# Mutating a minibinder against a DUF1694 domain-containing protein

The starting design is a 66-residue minibinder that lays two helices against a DUF1694 domain-containing protein from Eubacteriales.

Target sequence: MSKSELEKALERGIYGAPELRREEIKKNLGCFRERVLKALTKKQILEPGTYKEILDAILDPRAKRLVITNDVQLSFAMDYINLAHKNKVEFTLVDGHDYSGDIGLVVVSDTAVDIENIFVTQGSS

Starting binder: NLRLEILEVMQKFLEDNADDPDAVEDARELFQKFVKVLRKRGVSDEEIKELKKEFEEILEDFEKKQ

Predicted structure:
């Protein structure tokens, strides 16, 4: 017997490196990167106003949750929370101590969406 | 302190929506979503009851200004 069914599953790339997957999840506030529709950095949350791209992501029929770090004072994130609330997208807060990197909020699906560029670029501001 | 932050943002929500006839009802719905978040984080029923009492005081003060 030259190959098992488990070996064939591994060749299809079903399993990834566990450390890289954990690191990616930590950078995305505990969410799978492939499920992220759009993200803002902590710095962007602190800017006055709201990014239109986050409203667009909340209105996407695939959007299921808004996940926000508590590293940023709630008052700065409140406009984004209100957008999610008004559009029936659930929100949650996570402890920033459990996560890494610059992302302060994400809009996510419960399925893979595989969006290559999740960040708001300077050209749209 | 998340509890104090929630009360602060609820008060601002009401102030920003003072002209909306549905503001109080919408504030109650939003507040319940914050309560749900606190329960998932393990906040005790006693702490939630105190938070609800403080929120009702904010609502009473807001309604007196109407």
């Amino acid at each position: 017997m030259s190959k098992s069914e488990l070996e064939k599953a591994l060749e299809r790339g079903i399993y990834g490196a566990p450390e890289l997957r954990r690191e990616e999840i930590k950078k995305n506030l505990g969410c799978f990167r492939e499920r992220v529709l759009k993200a803002l950095t902590k710095k962007q949350i602190l800017e006055p106003g709201t990014y239109k791209e986050i409203l667009d992501a909340i209105l996407d029929p695939r959007a299921k949750r808004l996940v926000i770090t508590n590293d940023v004072q709630l008052s700065f994130a409140m406009d984004y929370i209100n957008l999610a609330h008004k559009n029936k997208v659930e929100f949650t807060l996570v402890d920033g101590h459990d996560y890494s990197g610059d992302i302060g909020l994400v809009v996510v699906s419960d399925t893979a969406v595989d969006i290559e560029n999740i960040f708001v670029t300077q050209g749209s501001s | 302190n998340l509890r104090l932050e929630i009360l602060e943002v609820m008060q601002k929500f009401l102030e920003d929506n003072a002209d909306d006839p549905d503001a109080v009802e919408d504030a109650r719905e939003l507040f319940q979503k914050f309560v749900k978040v606190l329960r998932k984080r393990g906040v005790s029923d006693e702490e939630i009851k105190e938070l609800k009492k403080e929120f009702e005081e904010i609502l009473e003060d807001f309604e007196k200004k109407q």

The binder's Val9, Leu30, Phe34 and Val37 cover a hydrophobic patch formed by the target's Leu74, Met78, Phe91 and Leu93. Around it, binder Glu5 and Lys33 hydrogen-bond to the target's Leu74 backbone and His85, respectively, while Lys36 and Arg41 form salt bridges with target Glu90 and Asp95.

All structures and binding changes here are computed predictions, not measurements. Each round mutates the incumbent, the leading design at that point.

## Round 1: Phe34 to Pro

Problem: What does proline do at position 34, in the binder's second helix?

Solution: It is predicted to weaken binding greatly. Phe34 lies against target Leu74, Met78 and Phe91, whereas proline only grazes Leu93, and the binder shifts. Proline probably both empties this space and strains the helix.

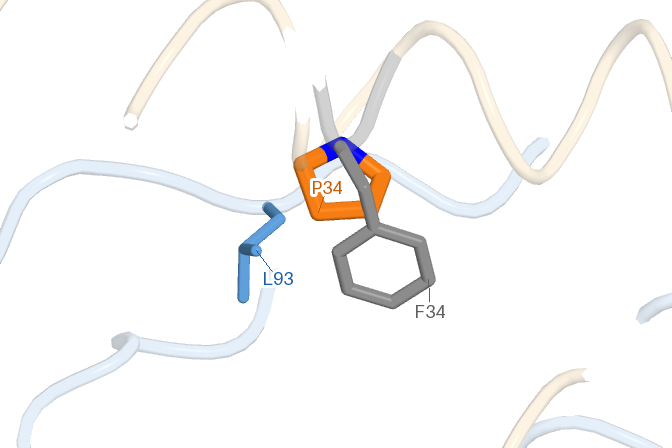
Phe34 to Pro near target Leu93, with the old binder overlaid on the new pose (old side chain gray, new orange, target residues blue). The close-ups each come from a single predicted structure, whose polar contacts are dashed; some don't hold up in repeat predictions, and the text doesn't count them.

## Round 2: Glu5 to Phe, Lys33 to Tyr, Val37 to Ala

Problem: How do two aromatic rings and a smaller residue 37 fare?

Solution: Predicted binding is much weaker, with no reliable placement of the binder. The new side chains replace two hydrogen-bonding residues and trim the one covering target Phe91 and Leu93, but their effects cannot be separated.

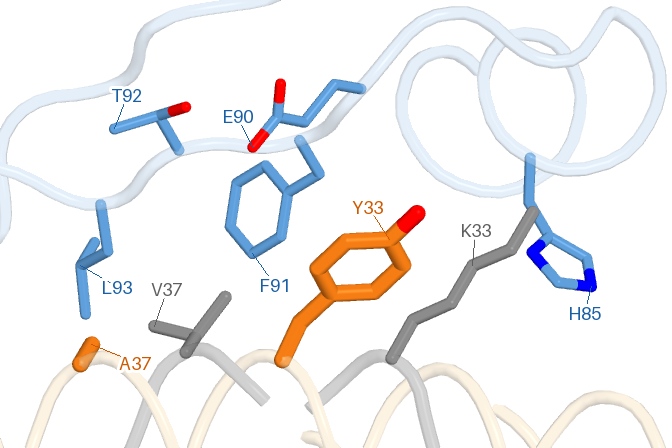
Lys33 to Tyr and Val37 to Ala near target His85, Phe91 and Leu93.

## Round 3: Ile6 to Met, Leu30 to Phe

Problem: What follows from changing one hydrophobic residue in each helix?

Solution: The pair is expected to reduce affinity. Ile6 only brushes target Leu74, and methionine finds no lasting partner. Phe30 keeps Phe91 but trades Met78 and His85 for Ile81. The binder moves, breaking its Lys33 hydrogen bond to His85.

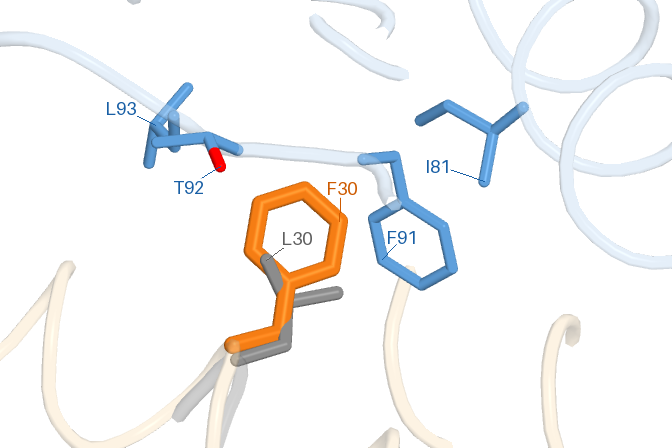
Leu30 to Phe near target Ile81 and Phe91, with the old binder overlaid on the new pose.

## Round 4: Leu30 to Lys

Problem: How does a positive charge suit position 30?

Solution: The variant is predicted to bind far worse, and its position is uncertain. Leu30 nestles among target Met78, His85 and Phe91, where burying a charge is probably costly.

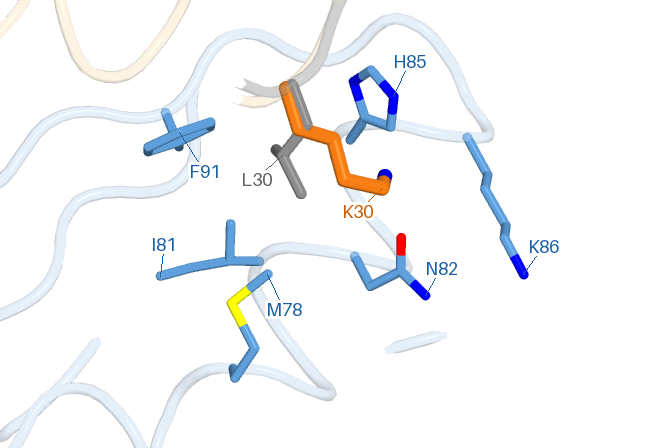
Leu30 to Lys, overlaid on the earlier pose, near target Met78, His85 and Phe91.

## Round 5: Glu5 to Trp, Glu29 to His, Lys33 to Tyr

Problem: What if rings replace three charged side chains?

Solution: This is predicted to diminish binding sharply, leaving no trustworthy arrangement. Glu29 hardly reaches target His85, so changing the hydrogen-bonding Glu5 and Lys33 may matter more.

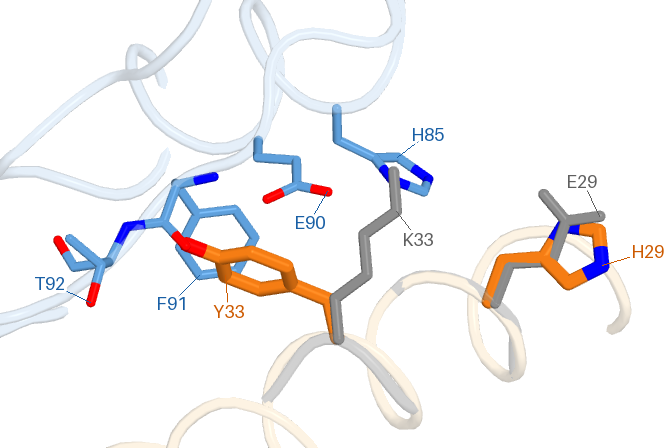
Lys33 to Tyr and Glu29 to His, overlaid on the earlier pose, near target His85 and Phe91.

## Round 6: Glu5 to Leu

Problem: How does leucine alone fare at position 5, in the first helix?

Solution: Predicted binding is far weaker, without a dependable pose. Leucine might seem a natural neighbor for target Leu74, but its side chain cannot hydrogen-bond to that residue's backbone. This suggests that the polar tip of Glu5 helps locate the binder.

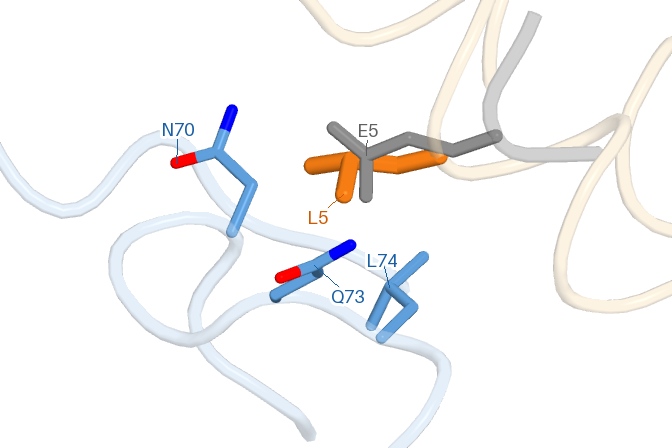
Glu5 to Leu near target Gln73 and Leu74.

## Round 7: Leu2 to Tyr, Val9 to Trp, Glu29 to Leu

Problem: What do two larger side chains and one less charge bring?

Solution: They are expected to reduce affinity greatly, and no convincing complex emerges. Leu2 touches target Leu93, while Val9 fits against Leu74, Ser75 and Met78. Tryptophan could crowd that spot, though it is not tested alone.

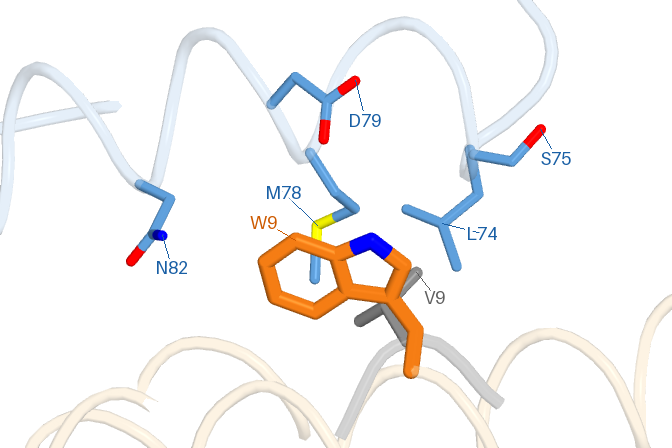
Val9 to Trp near target Leu74, Ser75 and Met78.

## Round 8: Leu2 to Met, Ile6 to Leu, Phe34 to Tyr

Problem: What is the effect of three conservative mutations?

Solution: The variant is predicted to bind much worse, with no settled placement. All three positions border target Leu74 or Leu93. Tyrosine may bring a hydroxyl into the hydrophobic patch, but the cause is unresolved.

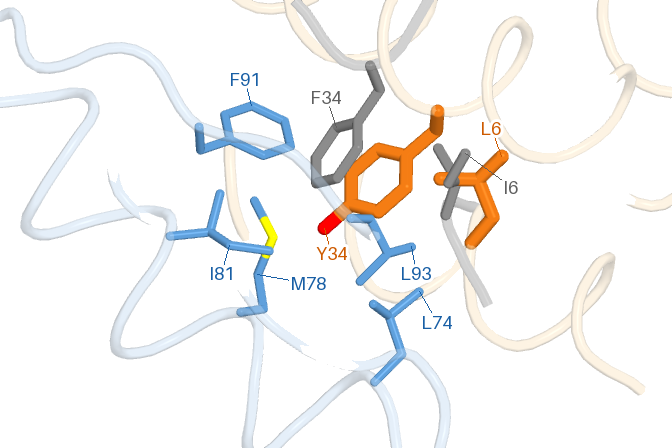
Phe34 to Tyr and Ile6 to Leu near target Leu74, Met78 and Phe91.

## Round 9: Lys33 to Gln

Problem: What happens with a neutral amide at position 33?

Solution: It is predicted to weaken binding. Glutamine gives up lysine's contacts with target His85 and Phe91 and hydrogen-bonds to the Leu93 backbone. The binder shifts and Phe34 leaves Phe91, which may outweigh the new bond.

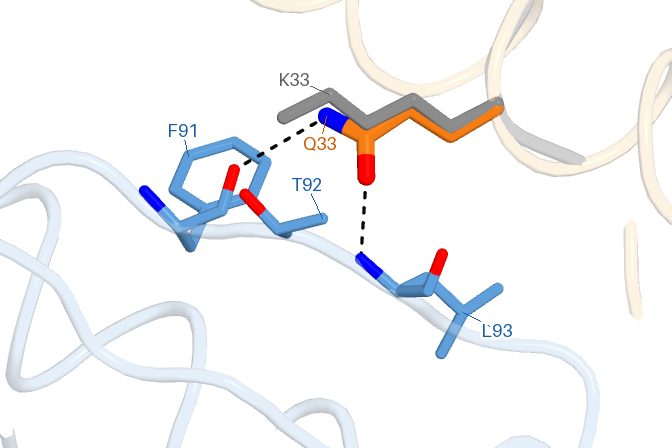
Lys33 to Gln near target Phe91 and Leu93, with the old binder overlaid on the new pose.

## Round 10: Val37 to Phe

Problem: How does a large ring suit position 37?

Solution: It is expected to enhance affinity, and this variant replaces the starting design as incumbent. Valine touches target Phe91 and Leu93, while phenylalanine spans Asn70, Leu93, Val94 and Asp95, plausibly burying more surface. The binder resettles, bringing its Lys12 and Phe13 onto target Met78.

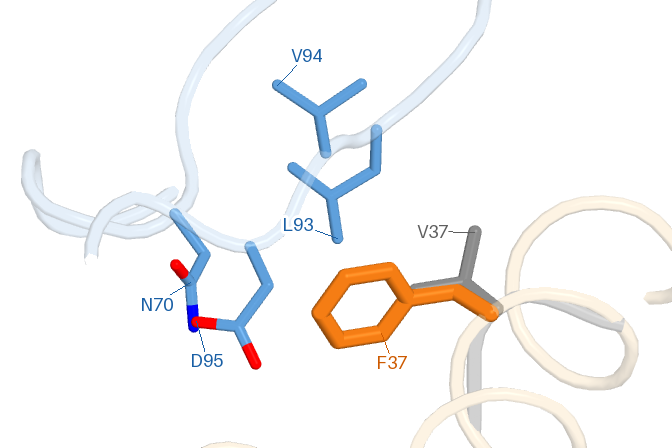
Val37 to Phe near target Asn70, Leu93, Val94 and Asp95, with the old binder overlaid on the new pose.

## Round 11: Lys12 to Glu, Asn17 to Arg, Phe37 to Val

Problem: What if valine returns alongside two charge changes?

Solution: Predicted binding is weaker, so Phe37 stays. Val37 retains only target Leu93, Glu12 loses Met78, and Arg17 gives up asparagine's hydrogen bond to Asn82. The result fits round 10, although any of these losses could contribute.

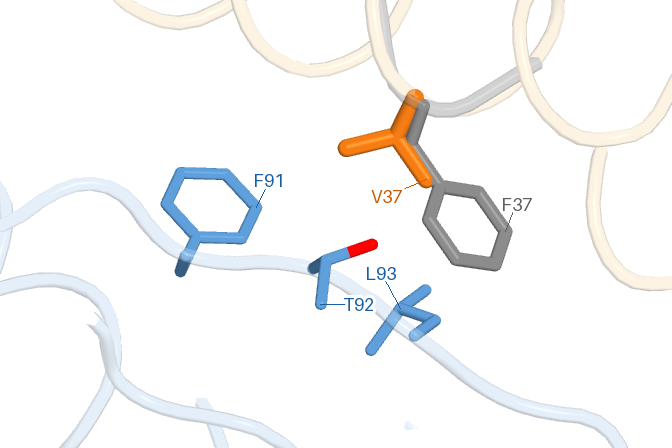
Phe37 to Val near target Phe91 and Leu93, with the old binder overlaid on the new pose.

## Round 12: Phe13 to Tyr, Asn17 to Tyr, Arg41 to Met

Problem: How do two tyrosines and a methionine fare?

Solution: Together they are predicted to boost binding, and all three join the incumbent. Tyr13 keeps target His85 and exchanges Met78 for Asn82, while Tyr17 leaves Asn82 for Lys86. Tyrosine's ring and hydroxyl may suit this polar stretch. Met41 touches Asp95 without arginine's salt bridge, but binder Lys12 and Asp20 gain bridges to target Asp79 and Lys86.

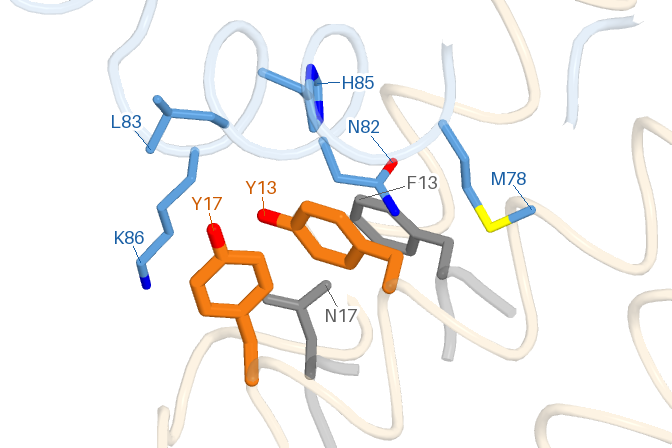
Phe13 to Tyr and Asn17 to Tyr near target Asn82, His85 and Lys86.

## Round 13: Lys33 to Met, Phe34 to Trp

Problem: What do an uncharged residue 33 and a larger ring at 34 do?

Solution: They are predicted to diminish binding greatly. Met33 still meets target Phe91, but Trp34 swaps Leu93 for Ile81, and binder Phe37 loses Asn70 and Val94. The bulkier ring may disturb its neighbors' fit.

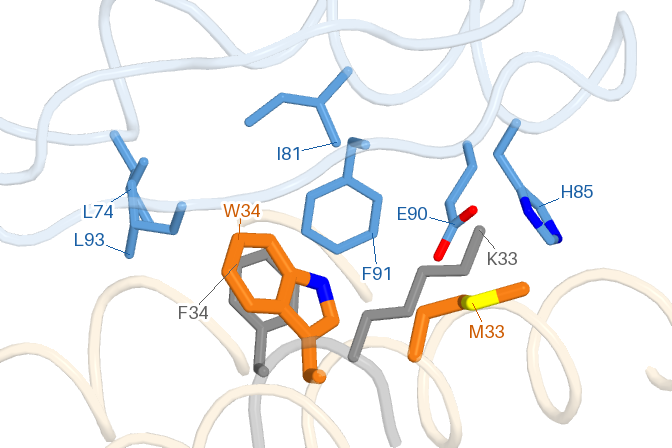
Phe34 to Trp and Lys33 to Met near target Leu74, Ile81 and Phe91.

## Round 14: Glu5 to Lys, Asp26 to Arg, Phe37 to His

Problem: What comes of two charge reversals and a more polar ring?

Solution: The variant is predicted to bind far worse and cannot be placed reliably. Glu5 and Asp26 hydrogen-bond at target Leu74 and His85 in the incumbent, and Phe37 covers Leu93, so three separate footholds change at once.

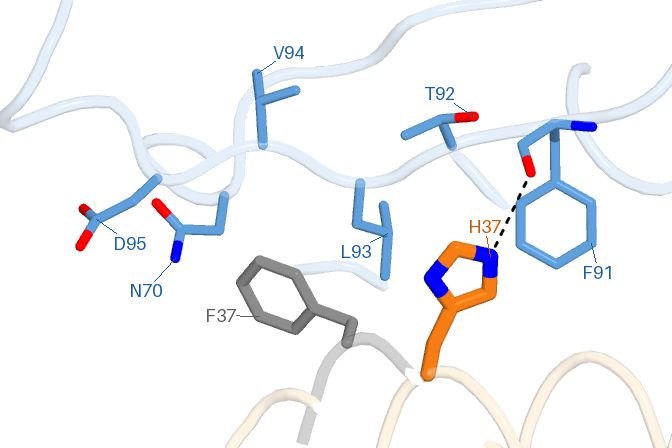
Phe37 to His near target Asn70, Leu93, Val94 and Asp95.

## Round 15: Glu5 to Gln, Lys33 to Ser

Problem: What happens when two charged residues become neutral but stay polar?

Solution: The pair is predicted to strengthen binding and enters the incumbent. Gln5 preserves the contacts with target Gln73 and Leu74, including the backbone hydrogen bond, suggesting that the charge is dispensable. Ser33 largely withdraws from Phe91, and binder Glu8 gains Met78. These small changes do not clearly explain the improvement.

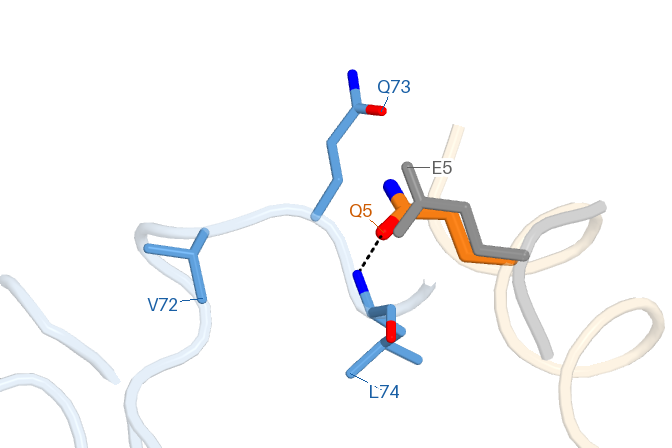
Glu5 to Gln near target Val72, Gln73 and Leu74.

## Round 16: Phe34 to Tyr

Problem: What does one added hydroxyl do at position 34?

Solution: It is expected to reduce affinity, so Phe34 remains. Tyrosine keeps target Leu74 and Phe91 but loses Leu93, and binder Lys12 no longer bridges to Asp79. The hydroxyl probably fits poorly among these nonpolar side chains.

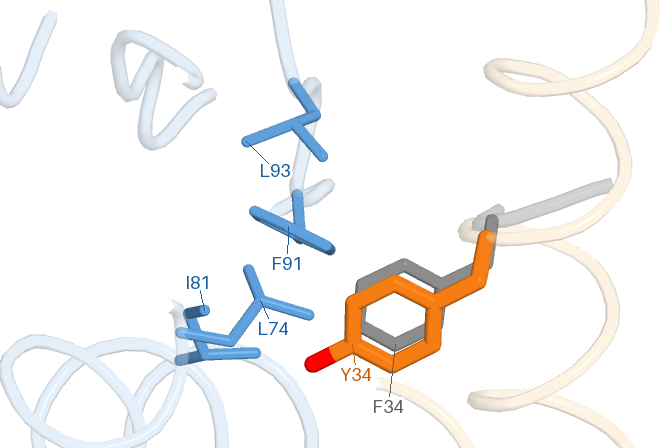
Phe34 to Tyr near target Leu74, Phe91 and Leu93.

## The final design

The best design overall comes from round 15 and carries Gln5, Tyr13, Tyr17, Ser33, Phe37 and Met41. It is predicted to bind far better than the start, with a confidently modelled interface.

Final binder: NLRLQILEVMQKYLEDYADDPDAVEDARELFQSFVKFLRKMGVSDEEIKELKKEFEEILEDFEKKQ

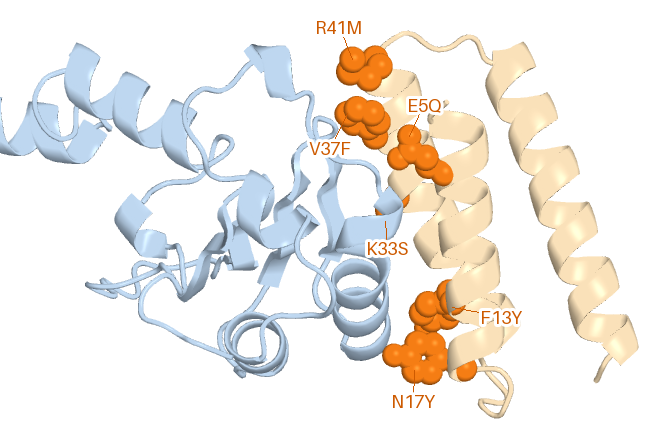
The final complex, with the target pale blue, the binder pale orange and side chains that differ from the start as orange spheres.

## What this target wants from a binder

The predictions favor phenylalanine at binder position 34, against target Leu74, Phe91 and Leu93, and another at 37, reaching Val94 and Asp95. They also favor keeping the compact hydrophobic Val9 and Leu30, and a hydrogen-bonding glutamine or glutamate at 5, facing the target's Leu74 backbone.

At the polar rim, the favored design sets Tyr13 and Tyr17 along target Asn82, His85 and Lys86, with salt bridges from binder Lys12 and Asp20. These tyrosines, like Ser33 and Met41, are supported only in combination.

The predictions argue against proline or tyrosine at 34, lysine at 30, leucine at 5 and glutamine at 33. Aromatics at 5 and tryptophan at 9 or 34 also look unfavorable, though only as parts of combined mutations.